# Fitting a minibinder to the helices of a phasin

A helical protein surface offers a ligand ridges and hollows, with hydrocarbon in some places and polar or charged groups in others. The chemical problem is to choose side chains whose size and polarity repay the cost of displacing water at each spot. Here the target is a phasin protein, and the binder is a 66-residue miniprotein that meets it with two helices. All structures and binding outcomes below are computed predictions, and none comes from an experiment.

Target sequence: MSEQINEQAEKMREMAQTTLDKAKEAVSKYITESQKLREKADSSVRSTYSAAKEMNERAVAFAEENVASGFELAQRLLHAKDPQEMSAVYQSHLKEQMDKMNAQFRELASAMSPPSTVDLNK

Starting binder sequence: PDWEKLKEMLAELLAAVDALEDVGKKDDDDDDEEDEERRKRILMEIWNLLQDIIRQIIELKIERNN

In silico complex, binder last:
């Protein structure tokens, strides 16, 4: 009878939900603490600025944002009721990821651009 | 359905999350650059695991709904 198969599938879904919730909470706490440290460091240690270090910290922040988006996608897909809803969730995620990548790329490009000179005498 | 595969992926995710939390809790680590590189590596691992888990969830949901 397929009732035993449905019960087993529901137990696995509950386990997946519990595992994703625990992992999301742990990573979210880490991301929040990391963002606080970067904001504090940015305001108090500008004298140790390095282009390579700044780009690395931006890359870490982008990675953290992408992981958070991955958890959101997994949770939304786990709760989707039918294939049409799954397709809509995935398409929305792809659009959000493309927008984030474009924003992340603009931030990296802006950080690498030298400030405009006041005088073209050079 | 490959619920066992999803279970294995979730176990790996929890292990990676535990490793990430341990990096932030160790006080005797005196090399901040090693900690930062370890965090980046673990975040990349978590990201890769999430992509595999998402793919598996989609597969399981499609099979069940079709």

Binder helix 1 runs along the target from A9 to Y30, while binder helix 2 follows the stretch from N56 to M86. Each mutant is made from, and compared with, the best design so far, called the incumbent.

## K61Y

The K61Y mutant is predicted to be an equivalent binder. Near the end of binder helix 2, K61 hydrogen-bonds to the backbone of target L78 and A80 and rests against L78 and M86. Tyrosine bonds instead to the backbone of K81 and D82, touching those residues, P83 and M86. Both side chains combine a nonpolar body with a polar tip, which may be why one can stand in for the other. The incumbent keeps K61.

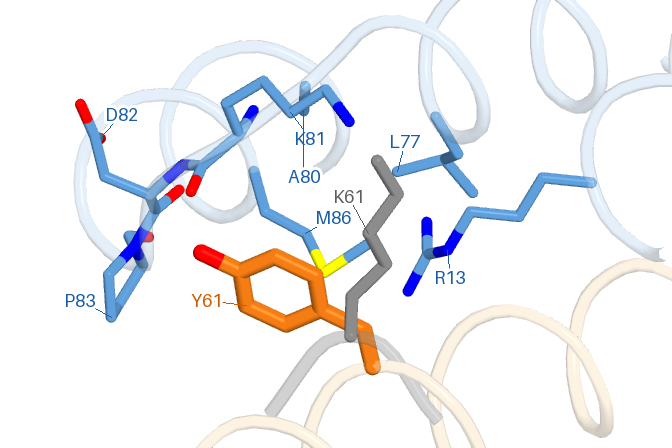
K61Y near target L77, A80, K81, D82, P83 and M86, with the old side chain in gray, the new one in orange and target residues in blue. The close-ups each come from a single predicted structure, whose polar contacts are dashed; a bond that most other predictions lack is treated as absent in the text.

## L14S and I54K

With L14S and I54K, the complex is expected to be less stable. In the incumbent, L14 of helix 1 touches target T19, and I54 of helix 2 lies against G70, L73 and A74. The mutant cannot be placed reliably on the target, so its contacts are unknown. Serine removes hydrocarbon from one site and lysine brings a long, charged chain to a nonpolar patch at the other. Either could be responsible, and neither is kept.

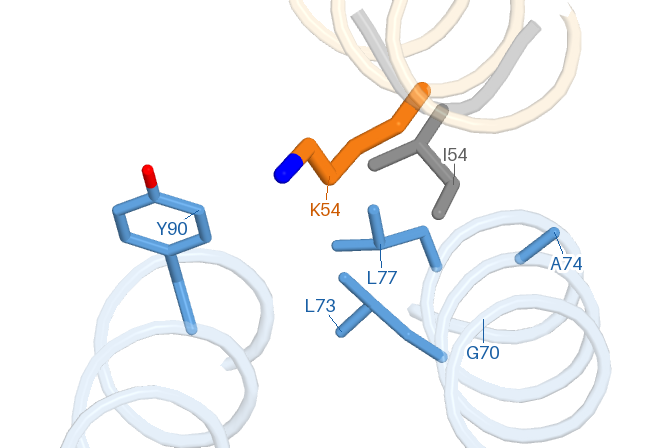
I54K beside target G70, L73, A74 and L77.

## I57R

The I57R mutant is predicted to bind less tightly than the incumbent. Binder I57, on helix 2, sits among target A74, L77 and L78, and with arginine there the binding arrangement becomes uncertain. A plausible explanation is that these hydrocarbon side chains cannot replace the water a guanidinium group would have to shed. Isoleucine stays.

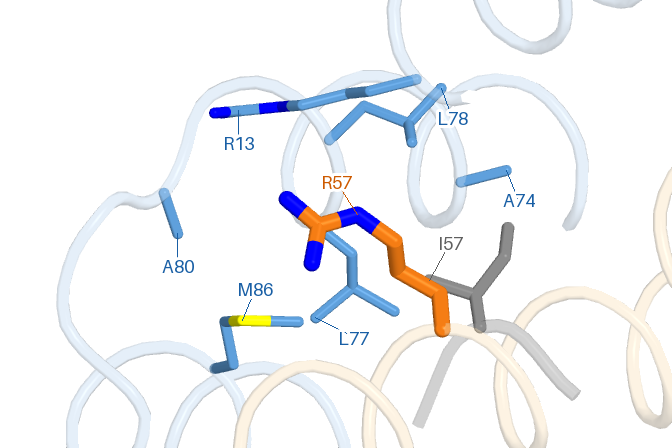
I57R among target A74, L77, L78 and M86.

## L43K

When L43K is introduced, the modelled complex is weaker. Binder L43, also on helix 2, touches target E64, so a lysine might seem well placed to form a salt bridge. Yet the mutant has no dependable bound structure. Leucine may be using the nonpolar stem of the glutamate, in a setting too sheltered for a charge. L43 is retained.

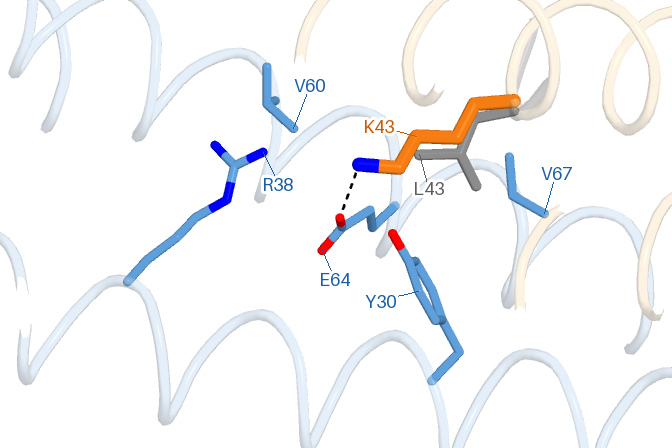
L43K near target Y30, V60, E64 and V67.

## I54S

The affinity of the I54S mutant is estimated to be far higher than the incumbent's. Where isoleucine touches target G70, L73 and A74, serine touches only L73, and binder I58 also loses M86. The gains lie earlier on helix 2, where binder L43 now reaches target A63 and V67, and binder I46 reaches V67.

Glycine and alanine let a partner helix approach closely, so a bulky residue facing them can act as a wedge. Shortening residue 54 probably allows the helix to settle better. This reading also fits the poorer result of the pair containing I54K. I54S becomes the incumbent.

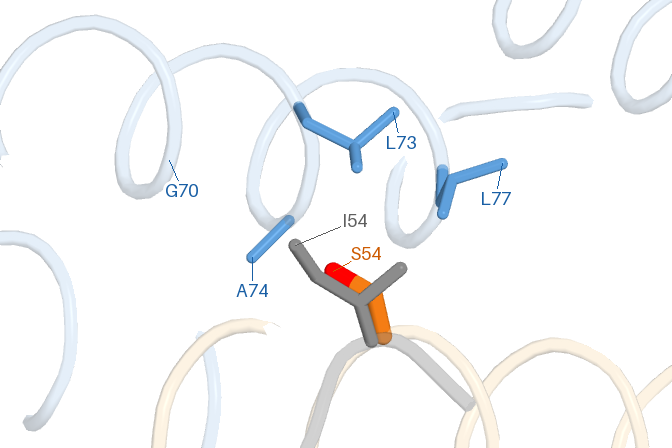
I54S facing target G70, L73, A74 and L77.

## W47H

W47H is predicted to give an equivalent binder. In the middle of helix 2, tryptophan covers target N66 and V67, whereas the smaller histidine reaches only N66. Binder I46 loses target F71, and binder K61 comes near the like charge of target R13. Since these changes carry no clear cost, the large indole ring seems dispensable. The incumbent is unchanged.

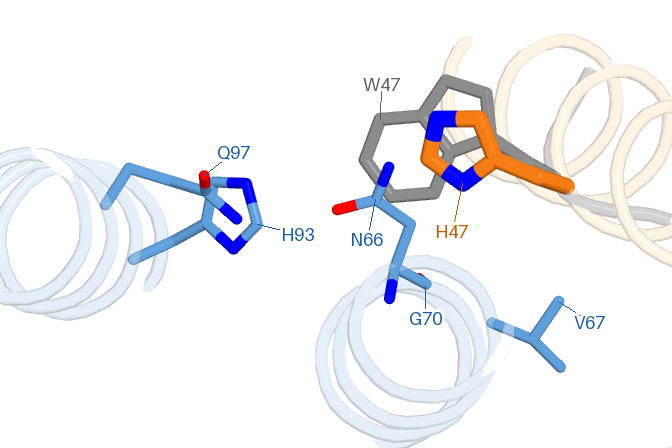
W47H beside target N66, V67, G70 and H93.

## R39H and L43Q

If the binder acquires R39H and L43Q, the complex is expected to be far less stable. On helix 2 of the incumbent, R39 leans against target Y30, and L43 contacts A63, E64 and V67. No trustworthy placement emerges for the mutant. Glutamine puts a polar amide on a largely nonpolar patch, echoing L43K, but the histidine may contribute too. Both mutations are dropped.

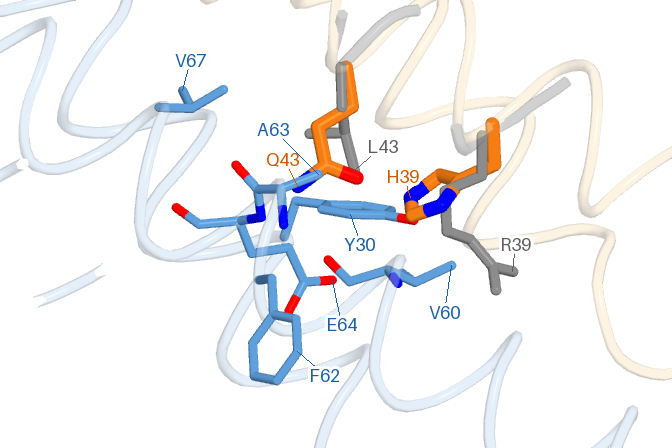
R39H and L43Q, laid onto the earlier design's pose, near target Y30, V60, A63, E64 and V67.

## L14E and W47H

The mutant with L14E and W47H is predicted to bind about as tightly as the incumbent. Binder H47 again keeps target N66 and gives up V67, while E14 touches target T19 just as leucine does. Position 14 thus accepts a charge, perhaps because the carboxylate can remain in water. That casts more suspicion on I54K in the earlier pair, although serine at 14 has not been tested alone. Neither mutation is adopted.

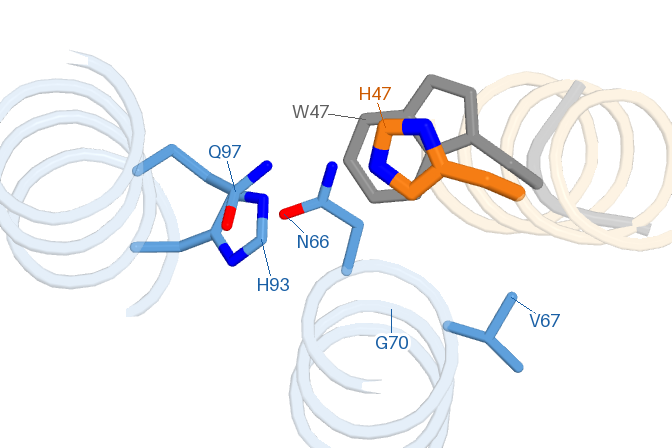
W47H with target N66, V67, G70 and H93.

## K40L

With K40L, the modelled complex is essentially no different in strength. Binder K40, on helix 2, hydrogen-bonds to target N56 and touches V60. Leucine cannot make that bond, but it lies against both A59 and V60. The added nonpolar contact appears to offset the lost polar one, and the incumbent keeps lysine.

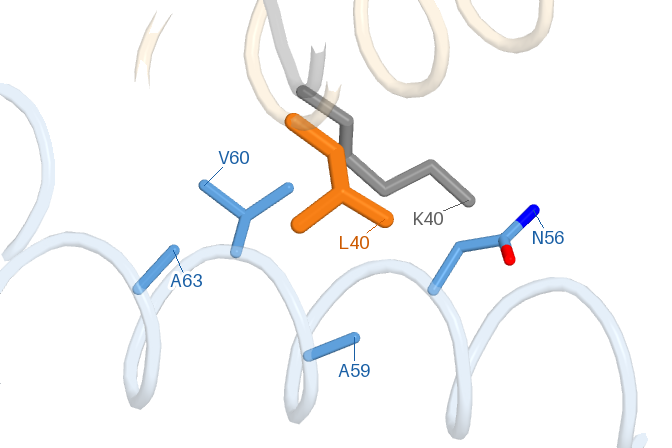
K40L beside target N56, A59, V60 and A63.

## E36R and R64A

The affinity of the mutant with E36R and R64A is estimated to exceed the incumbent's. Early in helix 2, binder E36 hydrogen-bonds to target N56 but sits close to E57, another negative charge. Arginine gives up that bond, forms a salt bridge with E57, and lies along E57 and K53, although K53 shares its positive charge. Binder L20 also gains target V27.

At the other end of helix 2, neither R64 in the incumbent nor A64 holds a steady contact with the target. Turning repulsion into attraction at E57 is the more evident explanation, but the two mutations are not separated. Both are carried forward.

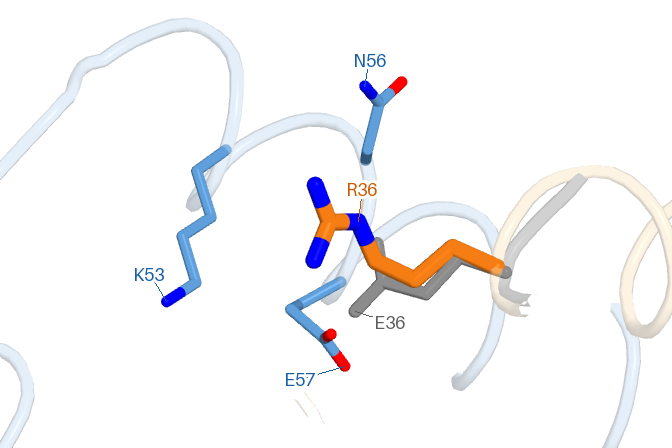
E36R near target K53, N56 and E57.

## G24A and K40L

Together, G24A and K40L are predicted to give an improved binder. G24, on binder helix 1, only grazes target Y30, whereas alanine's methyl group rests against it. Alanine also generally favors a helix more than glycine does. In this incumbent K40 already touches target A59 and V60, and leucine keeps both. Binder L20 loses target V27, and binder R36 is no longer close to the charge of target K53.

The earlier neutral result for K40L points toward G24A, but it comes from a different background, so the gain belongs to the pair. This double mutant becomes the incumbent.

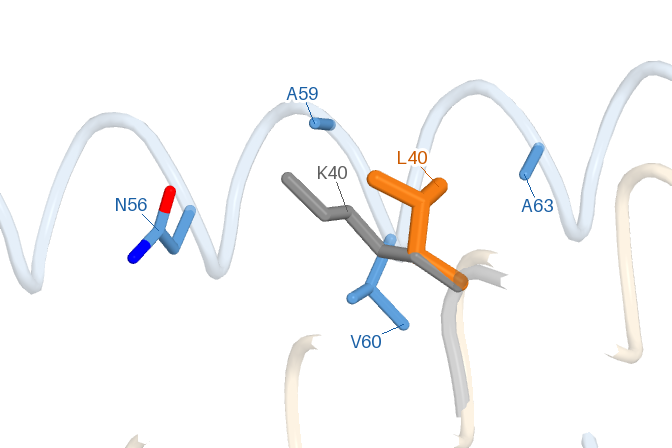
K40L against target N56, A59, V60 and A63.

## R39L

With R39L, the complex is expected to be about as stable as before. Binder R39 touches target Y30 and forms a salt bridge with E57, but also lies near the positive R38. Leucine keeps Y30 and removes both the attraction and the repulsion, which may roughly cancel. The hydrogen bond from binder E33 to target N56 disappears as well. Arginine stays, though this result suggests that its loss alone does not explain the outcome of R39H with L43Q.

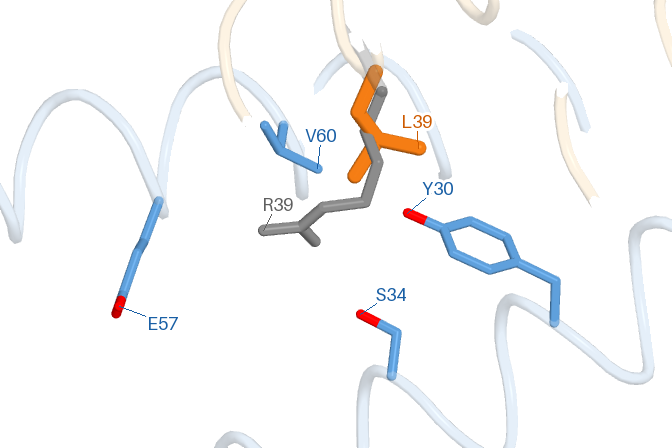
R39L near target Y30, S34, E57 and V60.

## E21Q

The E21Q mutant is predicted to bind about as tightly as the incumbent. Either side chain, projecting from helix 1, merely brushes target A26, so removing the charge changes little locally. Binder R39 loses its salt bridge to target E57 without an evident penalty, another sign that this pairing is not essential. E21 remains.

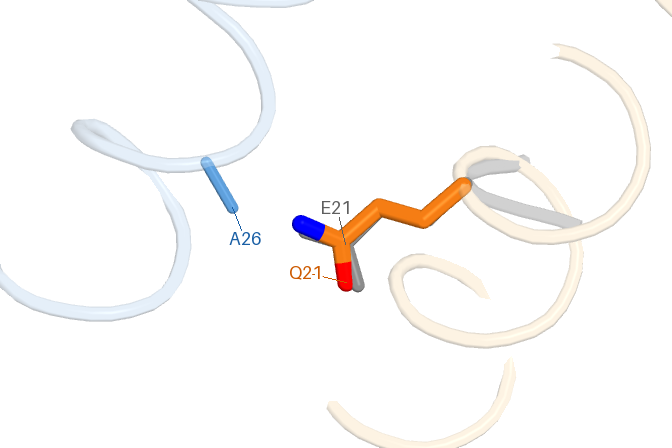
E21Q next to target A26.

## W3E

When W3E is introduced, the modelled complex is about equally strong. At the start of helix 1, tryptophan lies against target A9 and M12, while glutamate only skims M12. Elsewhere, binder N65 gains target P83, and binder R36 approaches the like charge of target K53. The tryptophan's contacts probably count for little because they lie at the edge of the interface. The mutation is not kept.

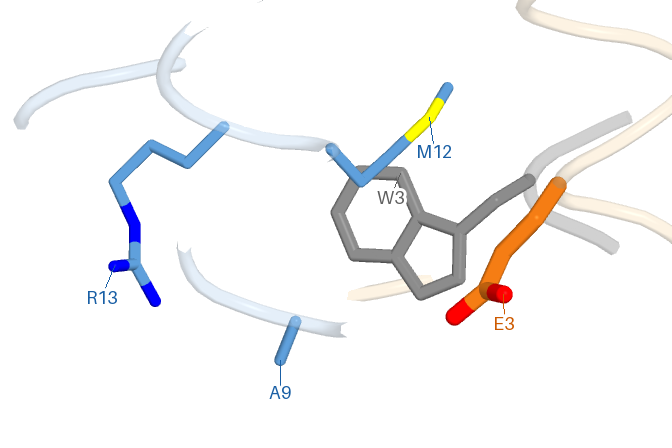
W3E near target A9, M12 and R13.

## L10K

The affinity of the L10K mutant is estimated to be far below the incumbent's. Binder L10, on helix 1, nestles among target M15, A16, T19 and L20. Lysine keeps M15 and T19 but loses A16 and L20. Its unbranched chain probably fills this hollow poorly, and none of these residues offers an opposite charge. Position 14, one helical turn away, tolerates a charged residue, so even neighboring leucines can have very different roles. L10 stays.

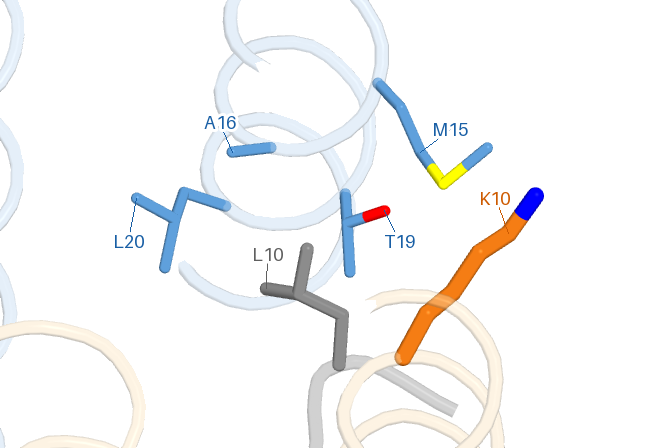
L10K among target M15, A16, T19 and L20.

## L43K

On the present incumbent, L43K is predicted to give a greatly impaired binder. Binder L43 now contacts target Y30, A63, E64 and V67, joining two stretches of the site that are distant in sequence. With lysine, the bound arrangement is again unresolved. The penalty is larger than before, consistent with the position having become more enclosed and less hospitable to charge. Leucine is retained.

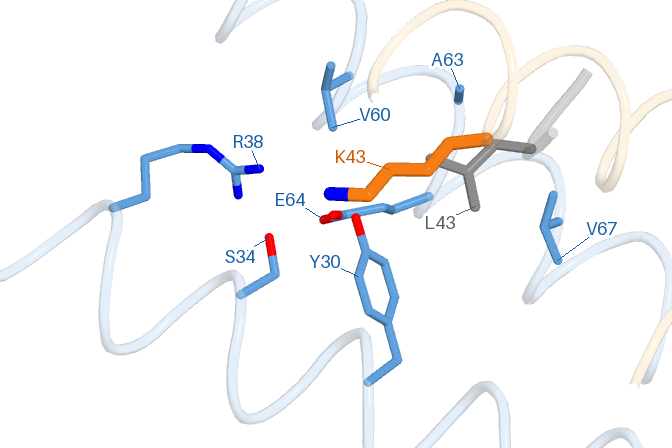
L43K, laid onto the earlier design's pose, among target Y30, V60, A63, E64 and V67.

## L40F and L50A

If the binder takes on L40F and L50A, the complex is expected to be far less stable. On helix 2, F40 keeps target A59 and V60 and adds A63, while A50 keeps G70 and F71 but falls short of V67. Binder R39 gains a hydrogen bond to target Y30. However, binder L10, V17 and E33 lose their contacts with target L20, V27 and N56, respectively.

The ring may prop the helices apart, the alanine may leave a cavity, or both. Whatever the cause, the disturbance extends to helix 1, and neither mutation is kept.

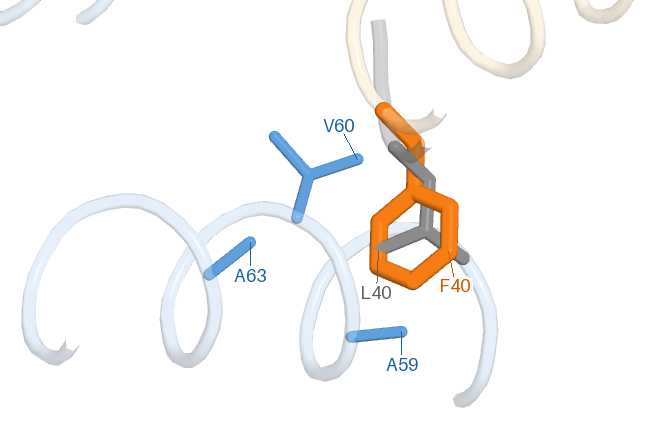
L40F beside target A59, V60 and A63.

## The resulting design

The best design carries G24A, E36R, K40L, I54S and R64A. It is predicted to bind far better than the starting binder, with a confidently modelled interface.

Final binder sequence: PDWEKLKEMLAELLAAVDALEDVAKKDDDDDDEEDRERRLRILMEIWNLLQDISRQIIELKIEANN

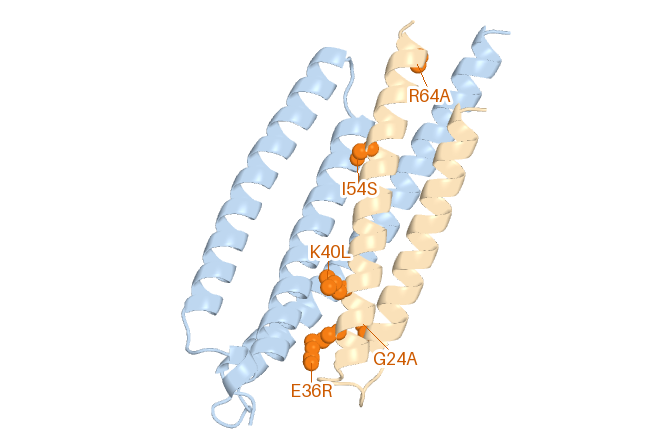
The whole final complex, with the target in pale blue, the binder in pale orange and the side chains that differ from the start as orange spheres.

## What this target wants from a binder

The predictions favor nonpolar anchors on both binder helices: leucine at 10 against target M15, A16, T19 and L20, leucine at 43 against Y30, A63, E64 and V67, and isoleucine at 57 against L77 and L78. A positive charge at any of these positions is predicted to weaken binding. Binder L13, V17, I46 and L50 extend the nonpolar face, though their individual contributions are untested. Combining a larger residue at 40 with a smaller one at 50 is disfavored.

Opposite target G70, L73 and A74, the predictions favor a small side chain, with serine at 54 far ahead of isoleucine. They also favor arginine at 36 beside target E57 and alanine at 24 against Y30, each supported only as part of a pair. Binder positions 3, 14, 21, 39, 47 and 61 each accept a chemically different residue with little predicted effect, making them reasonable places to seek other properties while preserving the anchors.